Shaping a minibinder against an RNA phosphodiesterase

Our target is an RNA 2',3'-cyclic phosphodiesterase from Janthinobacterium, possibly just one domain of it.

Its sequence is: MSPDTHCPRLFYALWPDAATRAALAAWQARLQGKPVRVDKLHLTLAFLGQRPASDLPALLAILAQLPARPMPLLFDHASHFTQLALAWAALAQPSPALLDLRAACMRSLAQQGLAPRFEHDRFTPHVTLARQAPPPASQDFAPIAWQADELVLVESLKSSGDYRIVASRKLT

We start from this helical, 69-residue minibinder: MKKPEIIAIEMNKLLKNDDDVHEFMNSFQYLVERYNVKNPDKLMEKAVEIFLKTGDQYEVLEELEKLLQ

The two are predicted to dock like this:
Amino acid sequence: MSPDTHCPRLFYALWPDAATRAALAAWQARLQGKPVRVDKLHLTLAFLGQRPASDLPALLAILAQLPARPMPLLFDHASHFTQLALAWAALAQPSPALLDLRAACMRSLAQQGLAPRFEHDRFTPHVTLARQAPPPASQDFAPIAWQADELVLVESLKSSGDYRIVASRKLT
Amino acid sequence: MKKPEIIAIEMNKLLKNDDDVHEFMNSFQYLVERYNVKNPDKLMEKAVEIFLKTGDQYEVLEELEKLLQ
């Protein structure tokens, strides 16, 4: 029995389609540093950390019941966290639907006694593109329009560095 | 103190996985804004020191918050 199976490390995310992944990969080609693998690109809704497997039924119920519809997202520039050398794709403007979805997610988690400790107040929606990256050399990026319609619960497999989709919900 | 870019790379390597780096930066930035940290680079250097002792990013965040309170 593997440690990843008993206390999975989990997060909720919006999961990009193939066209959006290809567009993000084109941005990655213009950045320095170590690119995130294309199959791992995502917009995190909430980090959950390691959880006992007994939390999964509640986390799956929250996934199924969150009030969410497909939403348009527009990435129009790259941003940078100097303290940890990360480059990431940033949204053009606040997405009220996305902010509402994040708030509903955090509220549902809190109601179940599952709220993550360092997540509850701050949300800056983004897609991490590269690690160990200097600031972007330019902002000459073709904007990416993404009709986000897949909400997922993901396990991060620490031993392999892979993601496993625990559950997926198509937004309609 | 090491140069900030060296500290950033060092912490990035210690965290290893993409999601660990992403989650830690989110929580670190939360602490910087919540406690109005004047020198985030120095706080990240402290984070490296704690991580080298504990190997646990969540313990790092707890210890950093104690220092900031």

The site is built mostly from strands and loops. There the target offers a greasy stretch around Phe81, Leu84 and Leu86, the rings of Phe11, Phe47 and Phe118, polar His126 and Thr128, and positive charges including Arg9, Arg122 and Arg131. The binder lays its second helix across this surface. All the structures and binding effects here are computed predictions, and they may be mistaken.

We begin with two edits, N17G and V21F. The binder's Asn17, in the loop before helix 2, only grazes the target, while its Val21, in that helix, rests against the target's Leu84 and Leu86. The pair comes out far behind in the prediction, so we keep the starting design. Phe21 holds on to Leu84 alone, and despite new contacts farther along the helix, the binder's Met11 and Leu15 lose that leucine. The ring may be too bulky, though glycine could also loosen the loop.

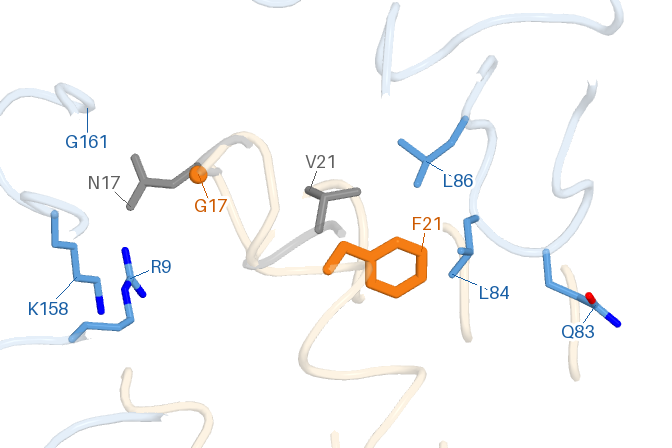
V21F and N17G with the target's Leu84, Leu86 and Lys158; old side chains are gray, new ones orange and target residues blue. These views use one predicted model apiece and draw its polar contacts as dashes; the text counts only contacts that most of the models share.

Next is H22D, in helix 2. The histidine lies against the target's Phe47 and His126 and hydrogen-bonds to His126 and Thr128. The modelled interaction gets stronger, and this design becomes the current lead. Aspartate keeps both hydrogen bonds and the Phe47 contact, giving up only the packing against His126. A compact, negative acceptor probably suits this polar spot on an arginine-rich surface better than a ring does.

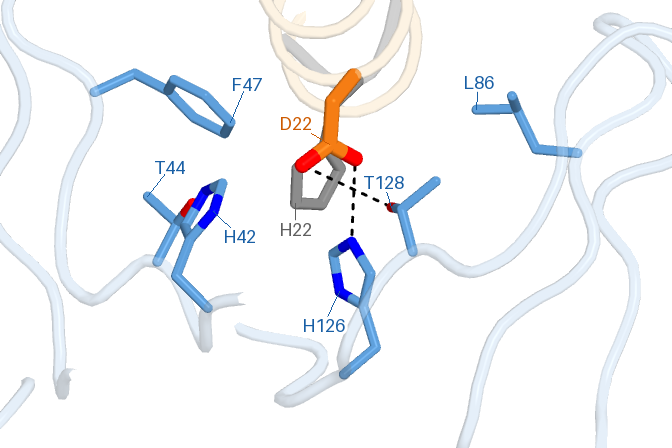
H22D with the target's Phe47, His126 and Thr128.

Over in helix 4 we try Y58L, where the tyrosine just brushes the target's Arg9, Gly49 and Gln50. The ranking hardly moves, and we leave the edit behind. Leucine finds the target's Phe118 instead, but several binder residues already cover that ring, so perhaps there is little to add.

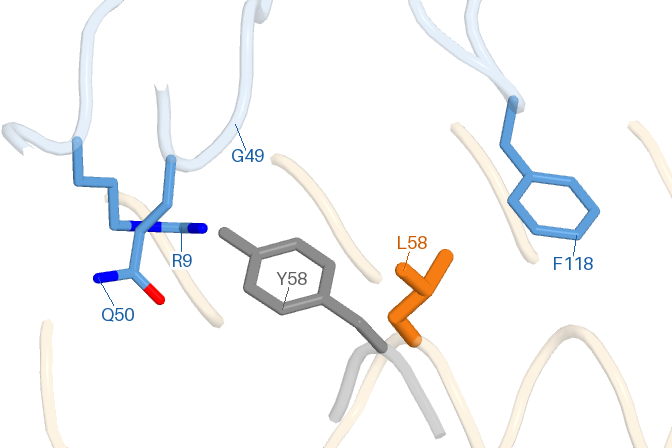
Y58L with the target's Arg9, Gly49, Gln50 and Phe118.

E33Q removes a charge toward the end of helix 2, where the glutamate forms a salt bridge with the target's Arg122. It is predicted to be tolerated, without displacing the current lead. Glutamine makes only a glancing contact with the arginine. That suggests the bridge is worth little, as is common for charge pairs exposed to water.

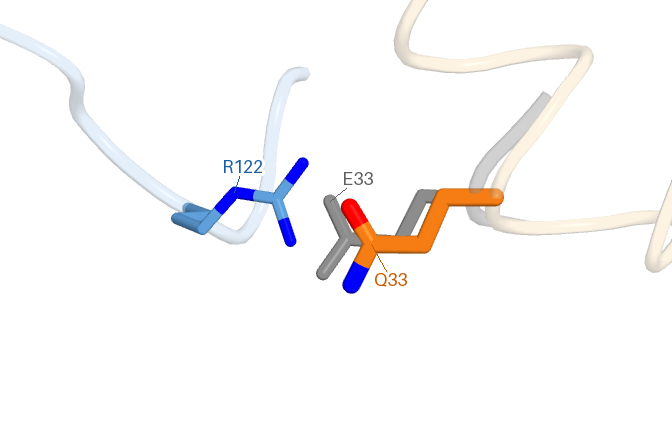
E33Q with the target's Arg122.

One turn back along the helix comes Y30D. This tyrosine sits against the target's Phe118 and His120. The edit is predicted to be severely damaging and is discarded. The variant cannot be placed on the target with confidence, so we have no new contacts to read. A reasonable inference is that the broad ring supports this end of the interface, and that a short, charged group is a poor partner for a phenylalanine.

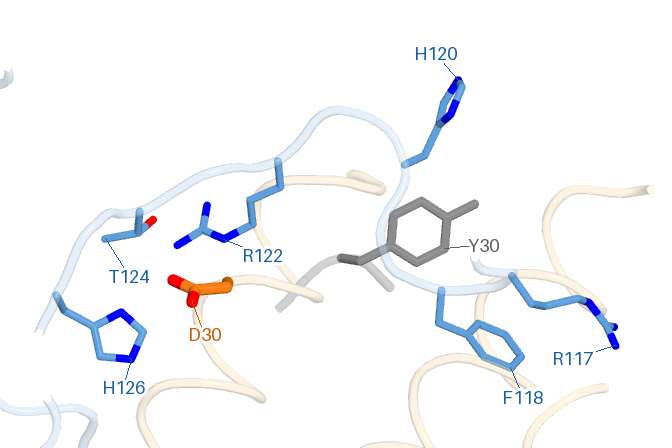
Y30D, laid onto the current lead's pose, with the target's Phe118, His120 and Arg122.

Now we pair A8V with K16R. The binder's Ala8, in helix 1, touches the target's Gln83 and Leu84, and the backbone of its Lys16, in the loop, hydrogen-bonds to the target's Arg131. This version ranks worse, so neither edit stays. Valine adds a contact with the target's Ala85, but Arg16 scarcely reaches Arg131, whose backbone partner is now the binder's Leu15. The binder's Asp18 and Asp19 also lose salt bridges to the target's Lys40 and Arg9, respectively. Either larger side chain might have nudged the binder out of place.

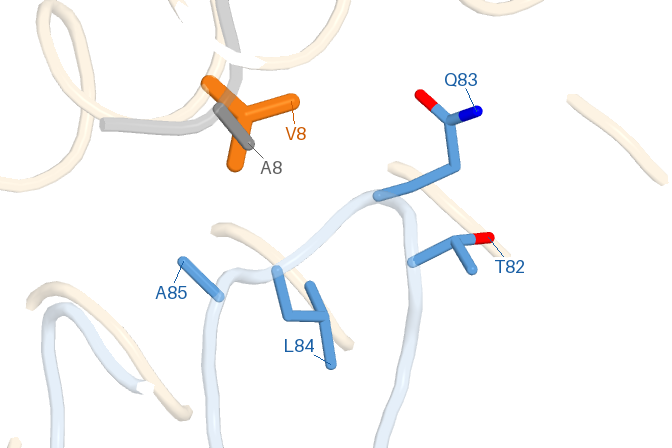
A8V with the target's Gln83, Leu84 and Ala85.

The following round combines D19S and E33D. Early in helix 2, Asp19 pairs with the target's Arg9 and lies against Ser156 and Tyr163, while the binder's Glu33 pairs with the target's Arg122. The prediction comes out level, and the current lead stands. Asp33 preserves its salt bridge, whereas Ser19 retains only the Tyr163 contact. So the charge at 19 appears dispensable, perhaps because the binder's Asp20 is also there to meet Arg9.

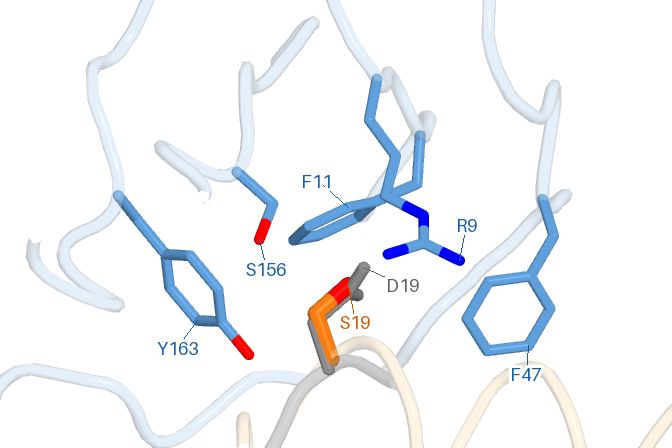
D19S with the target's Arg9, Ser156 and Tyr163.

Then we take D19I together with V21A. Asp19 has the contacts we just saw, and Val21 now touches the target's Leu84, Leu86 and Arg131. The combination is predicted to stabilize the complex, and both edits join H22D in the current lead. Isoleucine nestles against the target's Arg9, Phe11, Phe47 and Ser156, while alanine keeps Leu86 and Arg131. The binder's Asn12, Leu15 and Asn17 pick up contacts, although its Asp22 loses the hydrogen bond to the target's His126. Plausibly, isoleucine covers aromatic surface that aspartate left unused, and alanine lets the helix settle closer. Neither is tested alone, so we cannot divide the credit.

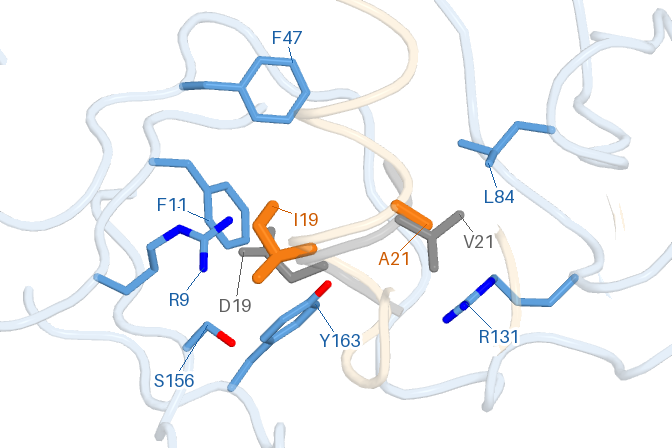
D19I and V21A with the target's Arg9, Phe11, Phe47, Leu84 and Arg131.

From here we try N17K with E33D. Asn17 now hydrogen-bonds to the backbone of the target's Lys158 and touches Gly161, and Glu33 still leans on the target's Arg122 in a salt bridge. The modelled interaction is essentially unchanged, and we take neither edit. Lysine keeps the asparagine's contacts, packs along Lys158 and adds a backbone hydrogen bond to Arg131, while Asp33 stays paired. More contacts evidently need not mean a better prediction.

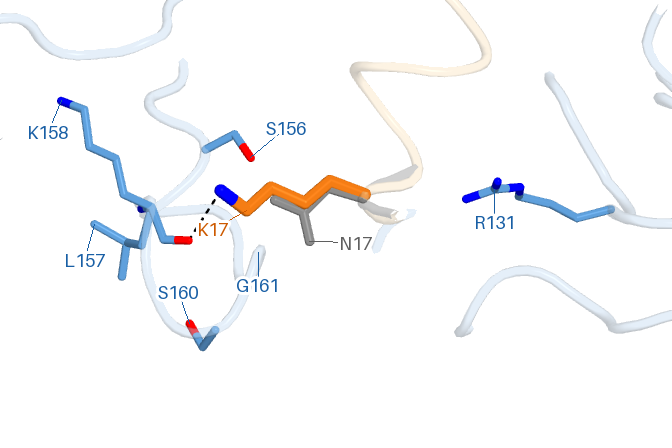
N17K with the target's Arg131, Lys158 and Gly161.

E33D by itself shortens that same glutamate beside the target's Arg122. It ranks about the same, leaving the current lead in place. The packing goes and the salt bridge remains. With the earlier glutamine result, this points to a forgiving position.

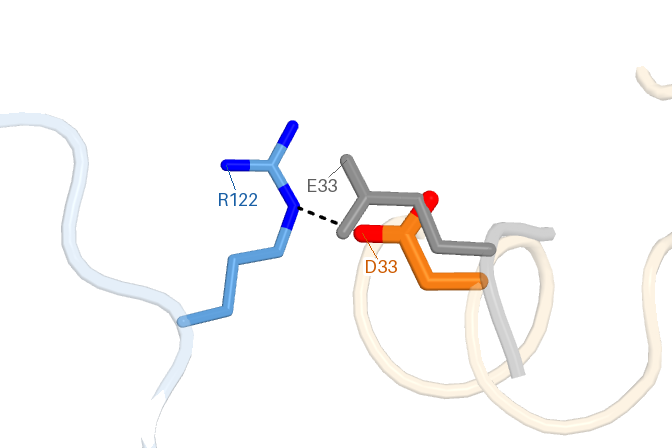
E33D with the target's Arg122.

Q29N trims a glutamine in helix 2 that reaches the target's Phe81 and Arg122. This is predicted to be tolerated, but is not adopted. Asparagine barely skims Phe81, so the longer side chain's contacts probably contribute little.

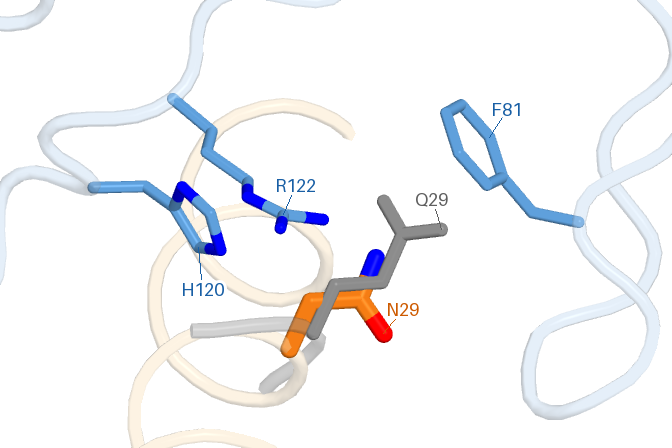
Q29N with the target's Phe81, His120 and Arg122.

We also try Q29S, along with N39D. The binder's Gln29 again starts between the target's Phe81 and Arg122, and its Asn39, in a loop, has no lasting target contact. The design comes out neither ahead nor behind in the prediction, and we move on without it. Serine touches only Arg122, Asp39 remains out of contact, and the binder's Asn12 and Glu33 lose some packing. Position 29 seems to need no particular length.

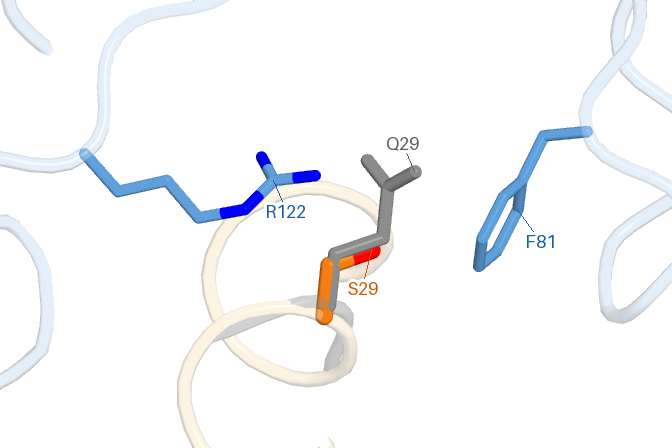
Q29S with the target's Phe81 and Arg122.

Back in the loop before helix 2, we combine K16E and N17K. Lys16 by now only brushes the target's Arg131, and Asn17 meets the target's Lys158 and Gly161. The ranking holds steady, as does the current lead. Glu16 bonds to Arg131 through its backbone, and Lys17 adds packing against Lys158. Farther away, the binder's Tyr30 and Leu31 slip off the target's Phe118. Given the Y30D result, we might expect a cost, and the contacts do not explain its absence.

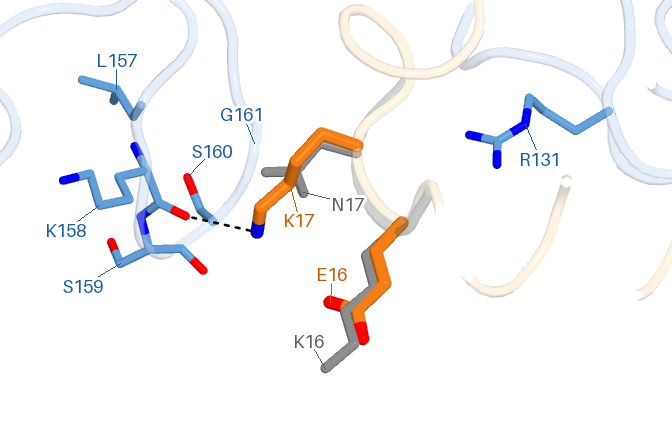
K16E and N17K with the target's Arg131, Lys158 and Gly161.

What about K16E alone, reversing the charge on that lysine near the target's Arg131? The modelled interaction gets no stronger or weaker, so the lysine stays. Glutamate again makes a backbone hydrogen bond to the arginine and forms no salt bridge. Its side chain likely faces water, where the charge matters little.

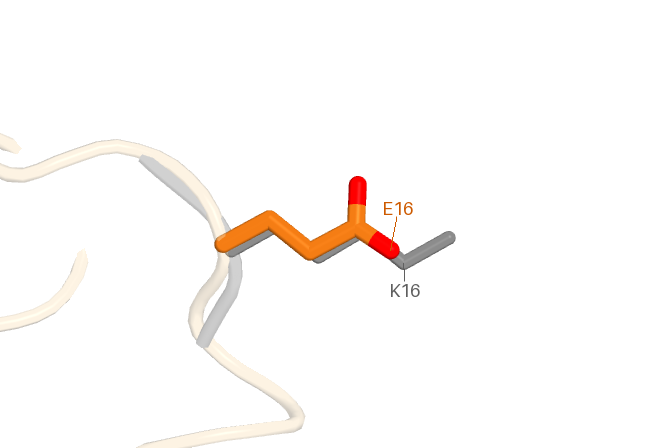
K16E, with no target residue close enough to be drawn.

N17K alone replaces the asparagine lying by the target's Lys158 and Gly161. It too is predicted to be tolerated with no gain, and is not kept. Lysine preserves those contacts, packs against Lys158 and bonds through its backbone to Arg131. Any benefit may be offset by bringing a positive charge near positive neighbours.

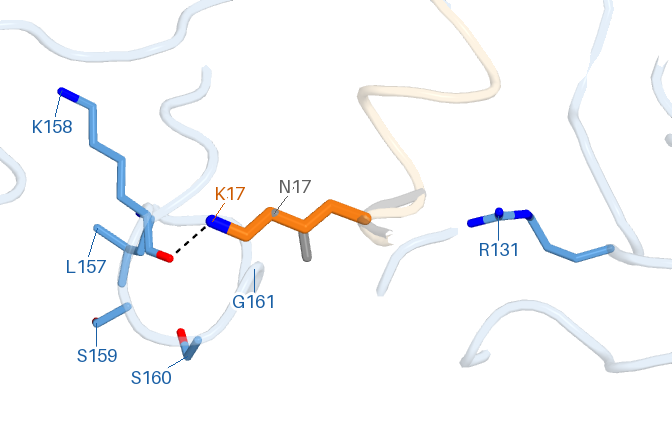
N17K with the target's Arg131, Lys158 and Gly161.

Now consider A21K with L61A. The binder's Ala21 is tucked against the target's Leu86 and Arg131, and its Leu61, in helix 4, rests on the target's Phe118. Together they are predicted to destabilize the complex greatly, and we drop them. No reliable binding arrangement emerges. Lysine would push a long, positive side chain into a tight spot beside an arginine, while alanine would take away hydrophobic cover from Phe118. Either or both could be responsible.

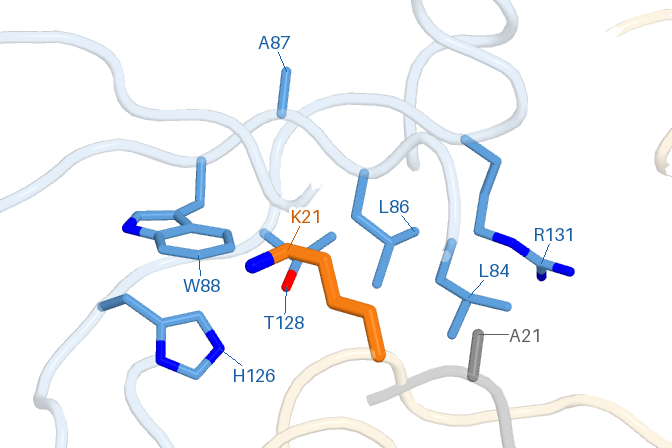
A21K, laid onto the current lead's pose, with the target's Leu84, Leu86 and Arg131.

S27L enlarges a serine in helix 2 that touches the target's Phe118. The prediction is much the same, and the serine stays. Leucine meets the same ring, but the binder's Leu31 loses it, and its Glu65 loses a salt bridge to the target's Arg117. It looks like one contact traded for others.

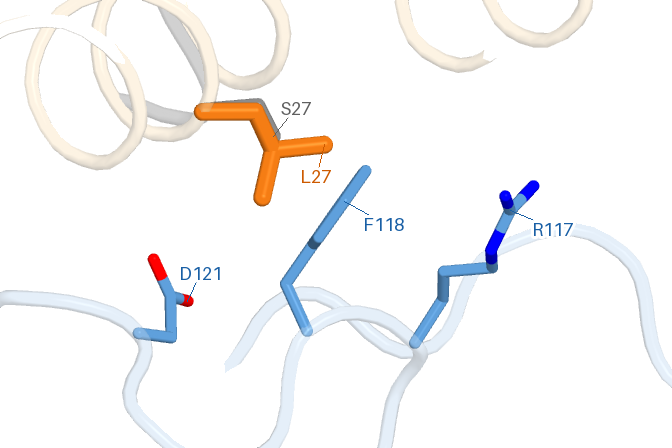
S27L with the target's Arg117 and Phe118.

The best design overall therefore carries D19I, V21A and H22D. It ranks far better than the start, and its predicted interface is a confident one.

Its sequence is: MKKPEIIAIEMNKLLKNDIDADEFMNSFQYLVERYNVKNPDKLMEKAVEIFLKTGDQYEVLEELEKLLQ

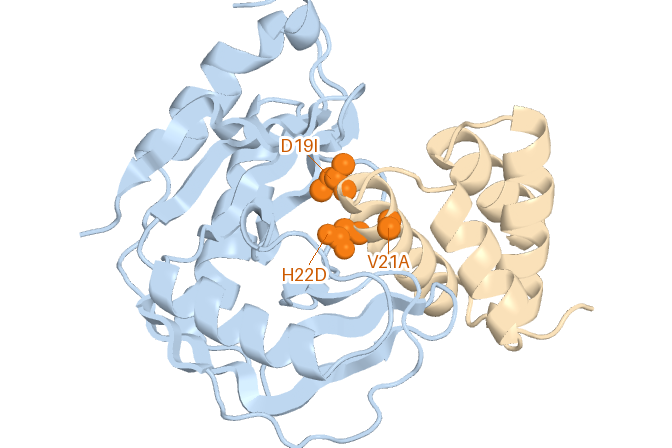
The final complex, with the target pale blue, the binder pale orange and the side chains that differ from the start as orange spheres.

So what does this target want? The predictions favor a close fit along helix 2. That means a small, negative hydrogen-bond acceptor at binder position 22, facing the target's Thr128. It also means, as a pair, a branched hydrophobic residue at 19 against the target's Phe11 and Phe47 and a small one at 21 against its Leu86. They favor keeping the aromatic ring at 30 and, less certainly, the leucine at 61, both beside the target's Phe118. Binder acids at 18 and 20 meet the target's positive charges in the model, though neither is tested directly.

The things to avoid are aspartate at 30 and probably bulk or positive charge at 21, although both larger residues there came with a second edit. The A8V and K16R combination is also disfavored. At binder positions 16, 17, 27, 29, 33, 39 and 58 the predictions accept some variation, but extra contacts there bring no expected gain in binding.